Side chains at the interface of a nanobody and a heavy-metal-associated domain

The target is a heavy-metal-associated domain-containing protein from Bacteroidota.

Target sequence: MSLLSDNIIPGNRGKYFETNATSRNDIAKIKEAVLKVPGIKDVIMNEDKFPREFKIHTSSMVAVKDIEDAVLKIGFHAISKSLFEL

Starting nanobody, numbered sequentially along its chain: EVQLLESGGGEVQPGGSLRLSCAASGFSVSRYNMHWYRQAPGKQREWVSTIFYLGLLNYAESVKGRFTISRDNAKNTLYLQMSSLRAEDTAVYYCARSDPDKEGGYVWGQGTLVTVKP

The two are predicted to dock like this:
């Protein structure tokens, strides 16, 4: 059960996700997949830490589920850093 | 106030086991990605394991098959079960919570020392 801010990302916003992917090749695949989600303007991968982290930037409203599903389709999980945004 | 308090560290023989605990307050462990890190003398802090808030588990290659991360949501506590311990596992172990508003940001505990000695 997610709060409204965890389900929907407004346009022109950033949000951080963590992933179970580890290799540089796999995180590159994640970037590619997430960039194809409508409303995603940019994806910035943090390649210097574990667990791997990325930030998305939106140009229009994006459902968190669409990001999660895009990453799941290629065999990984994208999980926001928390369920609740406060 | 958000706090993380580690316990369960100590001395152990090679091949032995320890269970570390991290009591959390000021937030629910079920709502955040939670982590264990460790820092050996003279080295940089190293990621050990993550339990994502949805329950997915992830481990550093060096500890796979020997360490198990878990949580008890009712006790608001994170655990690290360590077995088959080796000299290279000697470190201060830190509990961490993801900070969703900062790149690479975490809330850290004070750490608990694990020493593996013959």
């Amino acid at each position: 059960m997610s709060l409204l801010s965890d389900n929907i990302i407004p346009g022109n916003r950033g949000k951080y996700f963590e992933t179970n992917a580890t290799s540089r090749n796999d995180i590159a695949k994640i970037k590619e997949a997430v960039l194809k989600v409508p409303g995603i303007k940019d994806v910035i991968m943090n390649e210097d830490k574990f667990p791997r982290e990325f930030k998305i930037h939106t140009s229009s409203m994006v459902a968190v589920k669409d990001i999660e599903d895009a990453v799941l389709k290629i065999g990984f999980h994208a999980i926001s850093k928390s369920l609740f945004e406060l | 106030e958000v706090q993380l308090l580690e316990s369960g560290g100590g001395e152990v023989q090679p091949g032995g086991s320890l269970r570390l605990s991290c009591a959390a307050s000021g937030f629910s462990v079920s709502r955040y990605n939670m982590h264990w890190y460790r820092q050996a003398p003279g080295k940089q802090r190293e990621w050990v394991s993550t339990i994502f808030y949805l329950g997915l588990l992830n481990y550093a290659e060096s500890v796979k098959g020997r360490f198990t991360i878990s949580r008890d949501n009712a006790k608001n506590t994170l655990y690290l079960q360590m077995s088959s311990l080796r000299a290279e596992d000697t470190a201060v172990y830190y509990c961490a919570r993801s900070d969703p508003d900062k790149e690479g940001g975490y809330v850290w505990g004070q750490g608990t020392l694990v020493t593996v000695k013959p």

All structures and outcomes here are computed predictions, and none comes from an experiment.

The first design makes the substitution N58L in the binder's CDR2, where N58 rests against target N20 and hydrogen bonds to its backbone. It is predicted to bind more tightly and becomes the parent, the best design so far, on which further substitutions are made and judged. L58 loses the hydrogen bond but still lies against N20, which suggests that nonpolar contact is worth more here than the polar bond.

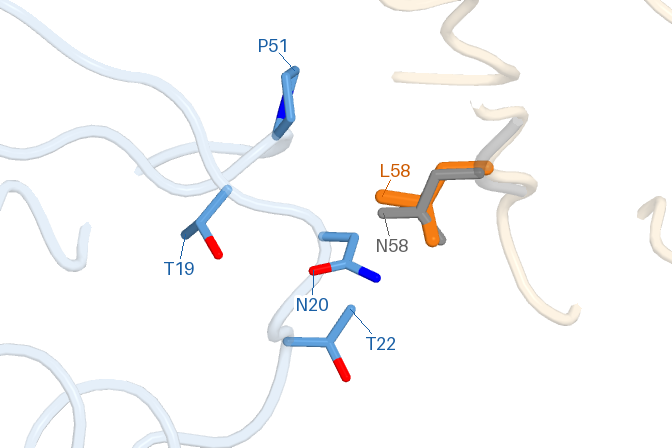
N58L beside target T19, N20, T22 and P51, with the old side chain gray, the new one orange and target residues blue. Here and below, any dashes link polar atoms that lie close in one sampled model; the text counts only contacts that most of the models share.

Next comes F52N/S98M. In CDR2, F52 lies across target E18, T19, N20 and I79, while S98 in CDR3 hydrogen bonds to target E18 and touches K81. The design is predicted to bind far more weakly and is dropped. It has no reliable pose from which to read contacts. Losing a broad aromatic surface or replacing a small hydrogen-bonding residue with a long one could each be responsible.

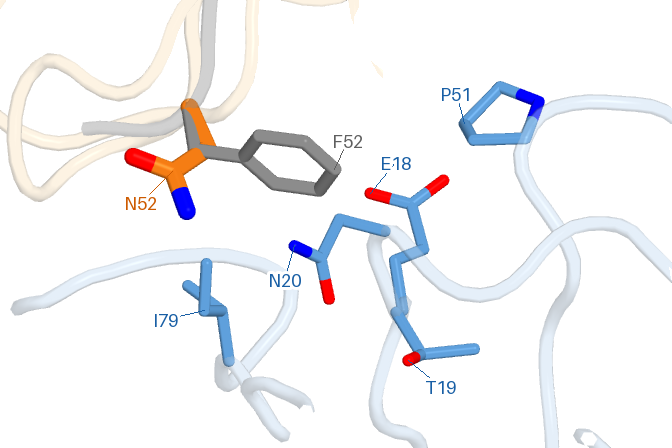
F52N overlaid on the parent's pose, with target E18, T19, N20, P51 and I79.

R31Y/Y32R/F52W enlarges the ring at binder position 52 and alters CDR1, where R31 contacts target L83 and bonds to it backbone to backbone, and Y32 touches target S82. Predicted binding is much weaker, so the parent stays. The binder cannot be placed with confidence. Tryptophan may be too bulky for the space F52 fills, although its effect cannot be separated from the CDR1 changes.

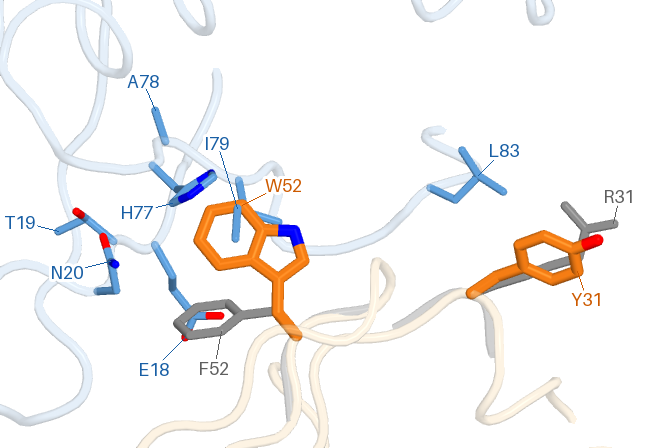
F52W and R31Y overlaid on the parent's pose, near target E18, T19, N20, H77, I79 and L83.

N33E/Y106I changes two partners of target E18. N33 in CDR1 hydrogen bonds to it and to the backbones of target S80 and K81, and Y106 in CDR3 bonds to it and to target K49. This pair is predicted to bind far more weakly and is discarded. The pose is uncertain, but glutamate would plausibly be repelled by E18, and isoleucine cannot replace the tyrosine's hydrogen bonds.

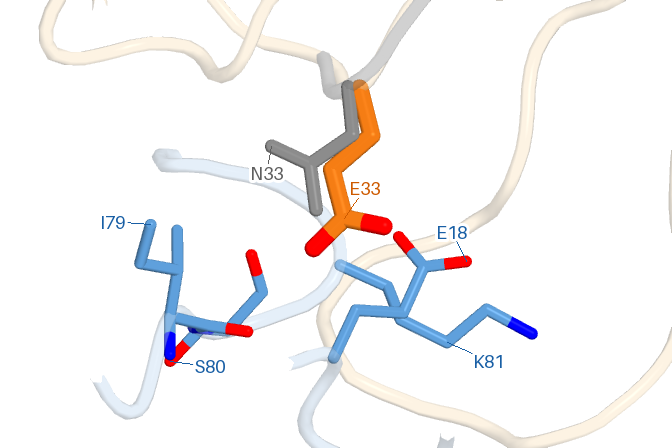
N33E overlaid on the parent's pose, with target E18, I79, S80 and K81.

In R31T/N33W, both substitutions fall in CDR1, at the residue paired with target L83 and the one linking target E18, S80 and K81. The parent is kept, as this design is predicted to bind much more weakly. No dependable complex emerges. A large indole probably fits poorly where asparagine holds the two backbones close, though threonine may contribute.

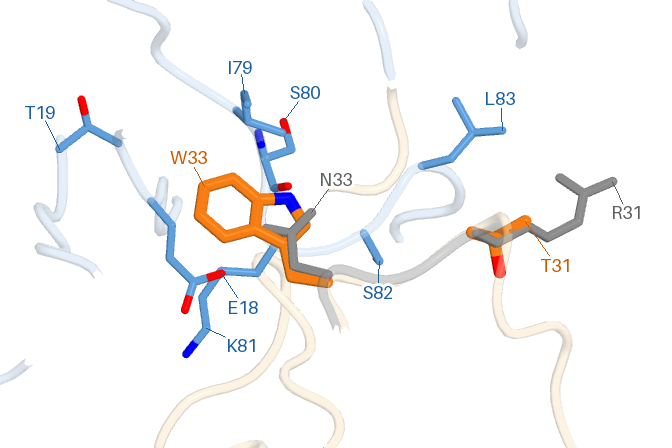
N33W and R31T overlaid on the parent's pose, near target E18, S80, K81, S82 and L83.

F52Y adds just a hydroxyl to the binder ring that covers target E18, T19, N20 and I79. The result is predicted to bind far more weakly and is not kept. Y52 still touches E18 and I79 but leaves T19 and N20, and binder E103 loses its backbone hydrogen bond to target Y16. The site seems to have little room for a polar tip, and accommodating one may shift the binder.

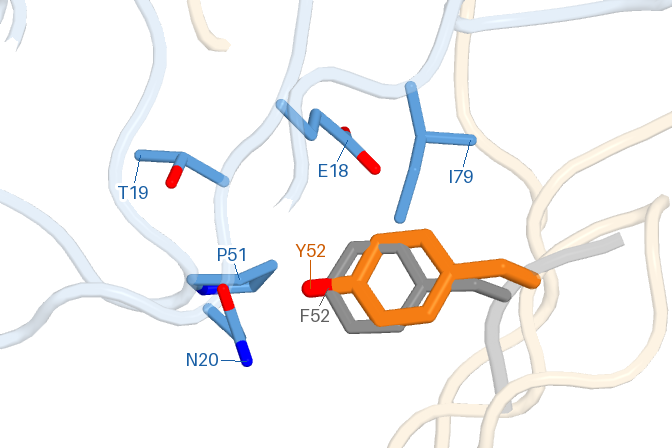
F52Y among target E18, T19, N20, P51 and I79.

N33D/F52M turns the binder amide bonded to target E18 into an acid, and the ring over target T19, N20 and I79 into a flexible chain. It is predicted to bind much more weakly, leaving the parent in place. Without a trustworthy pose, the reasons are conjecture: aspartate keeps asparagine's size but would face E18 with a like charge, and methionine lacks a flat face.

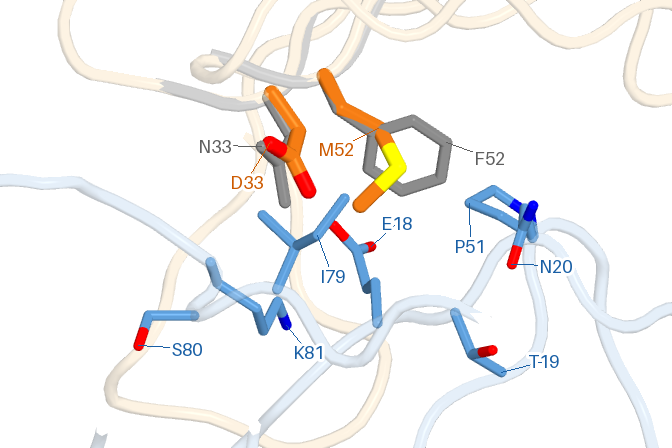
F52M and N33D overlaid on the parent's pose, near target E18, T19, N20, I79, S80 and K81.

R31Y now appears alone, replacing the arginine that lies along target L83. Predicted binding is about the same, and the parent retains R31. Y31 preserves the backbone bond and contact with L83 and also reaches target F84. A bond between backbones can survive a change of side chain, which probably explains the tolerance. It also suggests that R31Y/Y32R/F52W suffers mainly from its other substitutions.

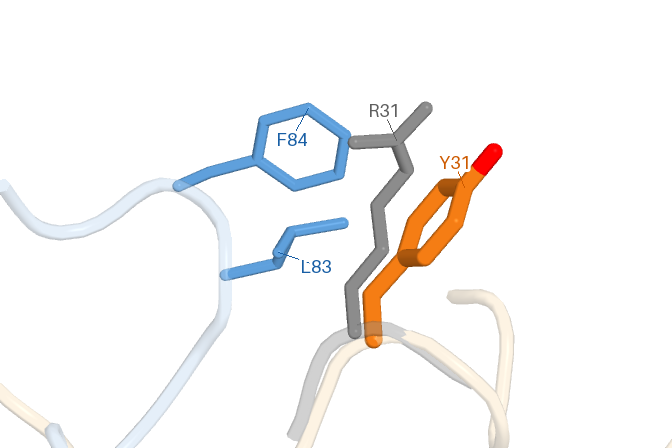
R31Y beside target L83 and F84.

S98R/D101S alters CDR3, where S98 sits against target E18 and K81, and D101 only grazes target Y16. This design is predicted to bind far more weakly and is set aside. Its placement is unresolved. Although arginine could in principle pair with E18, it may overfill a serine-sized space and bring positive charge up to K81. The share due to D101S is unknown.

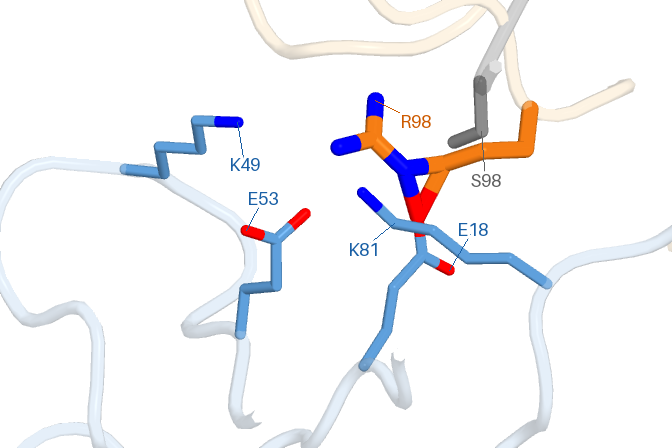
S98R with target E18, K49, E53 and K81.

Y53I/Y106R replaces two binder tyrosines. Y53 in CDR2 rests on target I79, S80, S82 and L83, and Y106 hydrogen bonds to target E18 and K49. The design is predicted to bind more tightly, and both substitutions join N58L in the parent.

I53 covers the same residues as the tyrosine, while R106 forms a salt bridge with E18, despite lying near the like charge of target K81. Binder T50 and F52 gain contact with target P51, and F52 leaves E18. The salt bridge is a plausible source of the gain, as is an aliphatic side chain between I79 and L83, but neither substitution is tested alone.

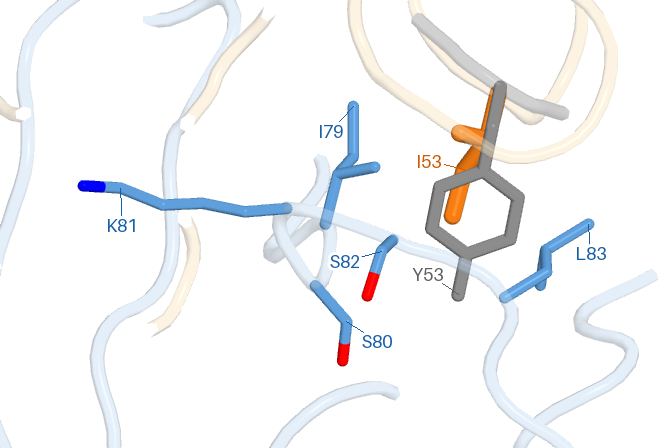
Y53I against target I79, S80, K81, S82 and L83.

K102E/E103P changes two CDR3 residues that hydrogen bond through their backbones, K102 to target K81 and E103 to target Y16, which it also leans on. The variant is predicted to bind more weakly and goes no further. E102 keeps its bond, whereas P103 touches Y16 without one. Proline restricts the backbone and has no amide hydrogen, which may account for the loss, though the charge reversal could also matter.

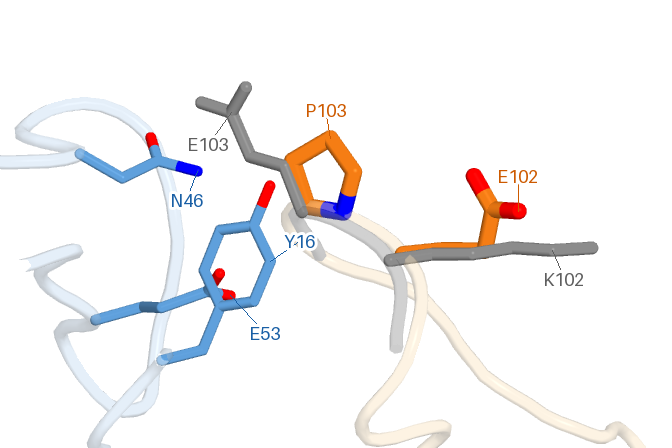
E103P and K102E with target Y16, N46 and E53.

R31N puts a short, neutral side chain at the binder position paired with target L83. Predicted binding is essentially unchanged, so the parent stands. N31 keeps the L83 interactions and touches target F84, and binder P100 gains contact with target E85. These additions near the end of the target chain appear to count for little.

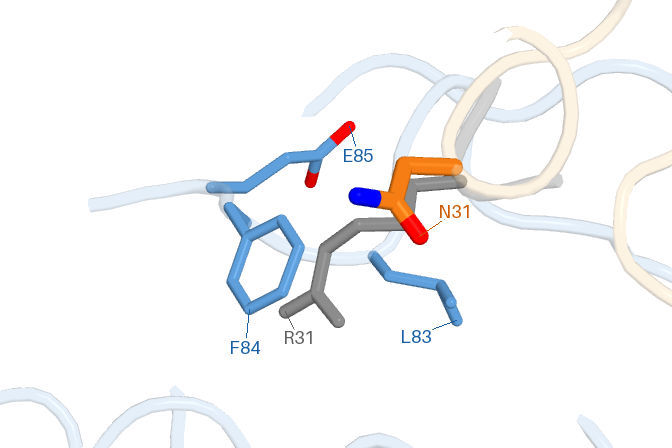
R31N beside target L83, F84 and E85.

F52Y is then made in the current parent, where F52 touches target T19, N20, P51 and I79. Here it is predicted to bind more weakly, and phenylalanine stays. Y52 hydrogen bonds to the backbone of T19 but loses P51, while binder N33 gains packing against target E18. The penalty is smaller than before, yet in both settings the hydroxyl seems to cost more in fit than it returns.

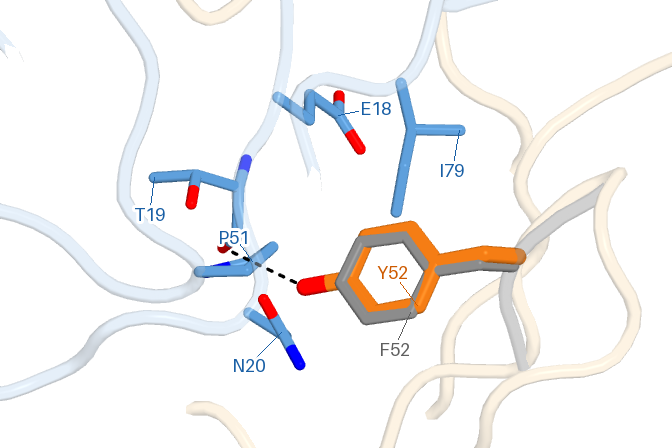
F52Y with target E18, T19, N20, P51 and I79.

R31H/Y32L/D101E spans two binder loops. R31 pairs with target L83, Y32 now touches target S82 and F84, and D101 brushes target Y16. The combination is predicted to bind more weakly and is rejected. H31 keeps L83 and adds F84, L32 retains only S82, and E101 skims target Y16 and L86. Since position 31 is tolerant and position 101 is peripheral, losing the aromatic ring at 32 is the likeliest cause, though it is not isolated.

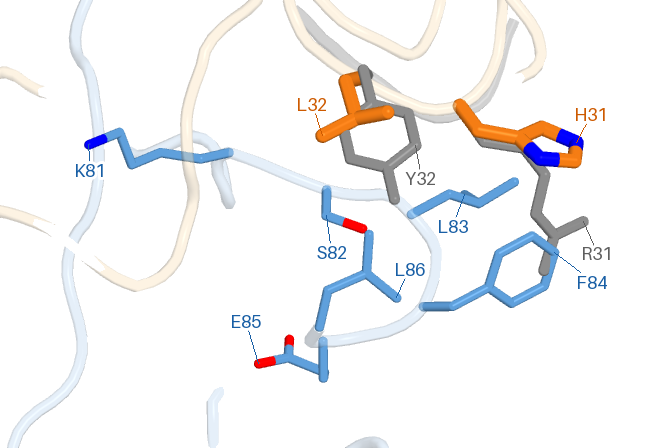
R31H and Y32L along target K81, S82, L83, F84, E85 and L86.

R31L offers target L83 a nonpolar neighbor in place of arginine. The design is predicted to bind about as tightly as the parent, which is retained. Like tyrosine and asparagine, leucine keeps the backbone bond and touches both L83 and target F84. That such different side chains fare alike points to the backbone as the useful part of this residue.

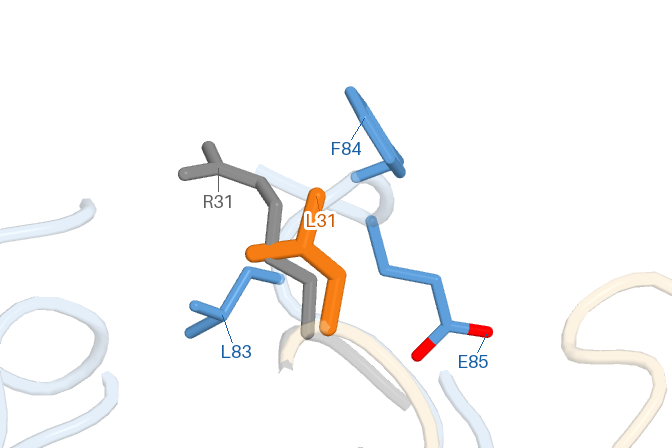
R31L beside target L83, F84 and E85.

Y32W/L54I/G104N changes one residue in each CDR. Y32 contacts target S82 and F84, L54 only skirts target M1, S2, H77 and I79, and G104 hydrogen bonds through its backbone to target E53. This design is predicted to bind more tightly, and all three substitutions are kept.

I54 settles against H77 and I79. N104 preserves the bond to E53, adds one to target N46 and rests on target K49. W32 touches only S82, as L32 did, so losing F84 does not by itself separate better designs from worse. The added contacts at 54 and 104 could explain the gain, but the credit belongs to the set.

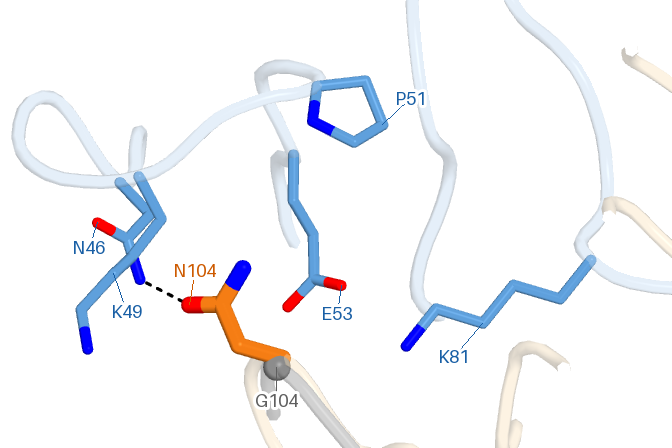
G104N among target N46, K49, P51, E53 and K81.

The best design overall carries Y32W/Y53I/L54I/N58L/G104N/Y106R and is predicted to bind far more tightly than the starting nanobody.

Final sequence: EVQLLESGGGEVQPGGSLRLSCAASGFSVSRWNMHWYRQAPGKQREWVSTIFIIGLLLYAESVKGRFTISRDNAKNTLYLQMSSLRAEDTAVYYCARSDPDKENGRVWGQGTLVTVKP

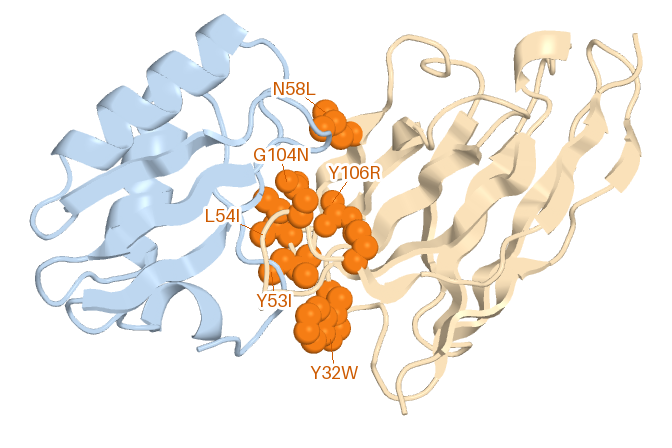
The final complex, with the target pale blue, the binder pale orange and side chains that differ from the start as orange spheres.

The predictions favor a binder that meets target E18 and K81 with compact polar residues. Binder N33 and S98 hydrogen bond to E18, R106 adds a salt bridge, and the backbones of N33, D99 and K102 hold K81. Nearby, asparagine at binder position 104 extends the polar network to target N46.

Around this center, the predictions favor nonpolar contact. Phenylalanine is preferred at binder position 52, over target T19, N20, P51 and I79. Aliphatic residues at 53, 54, 56 and 58 cover the target loops bearing N20, H77, I79 and L83, although only L58 is shown to help on its own. Binder H35, Y37 and W47 meet target F50 and P51 and are never varied. Position 31 accepts diverse side chains with its backbone bond intact, while position 32 may do best as an aromatic.

The clearest thing to avoid, by these predictions, is tyrosine at binder position 52. Designs with several substitutions also argue, less directly, against other replacements of F52, acidic or bulky residues at 33, long side chains at 98 and proline at 103.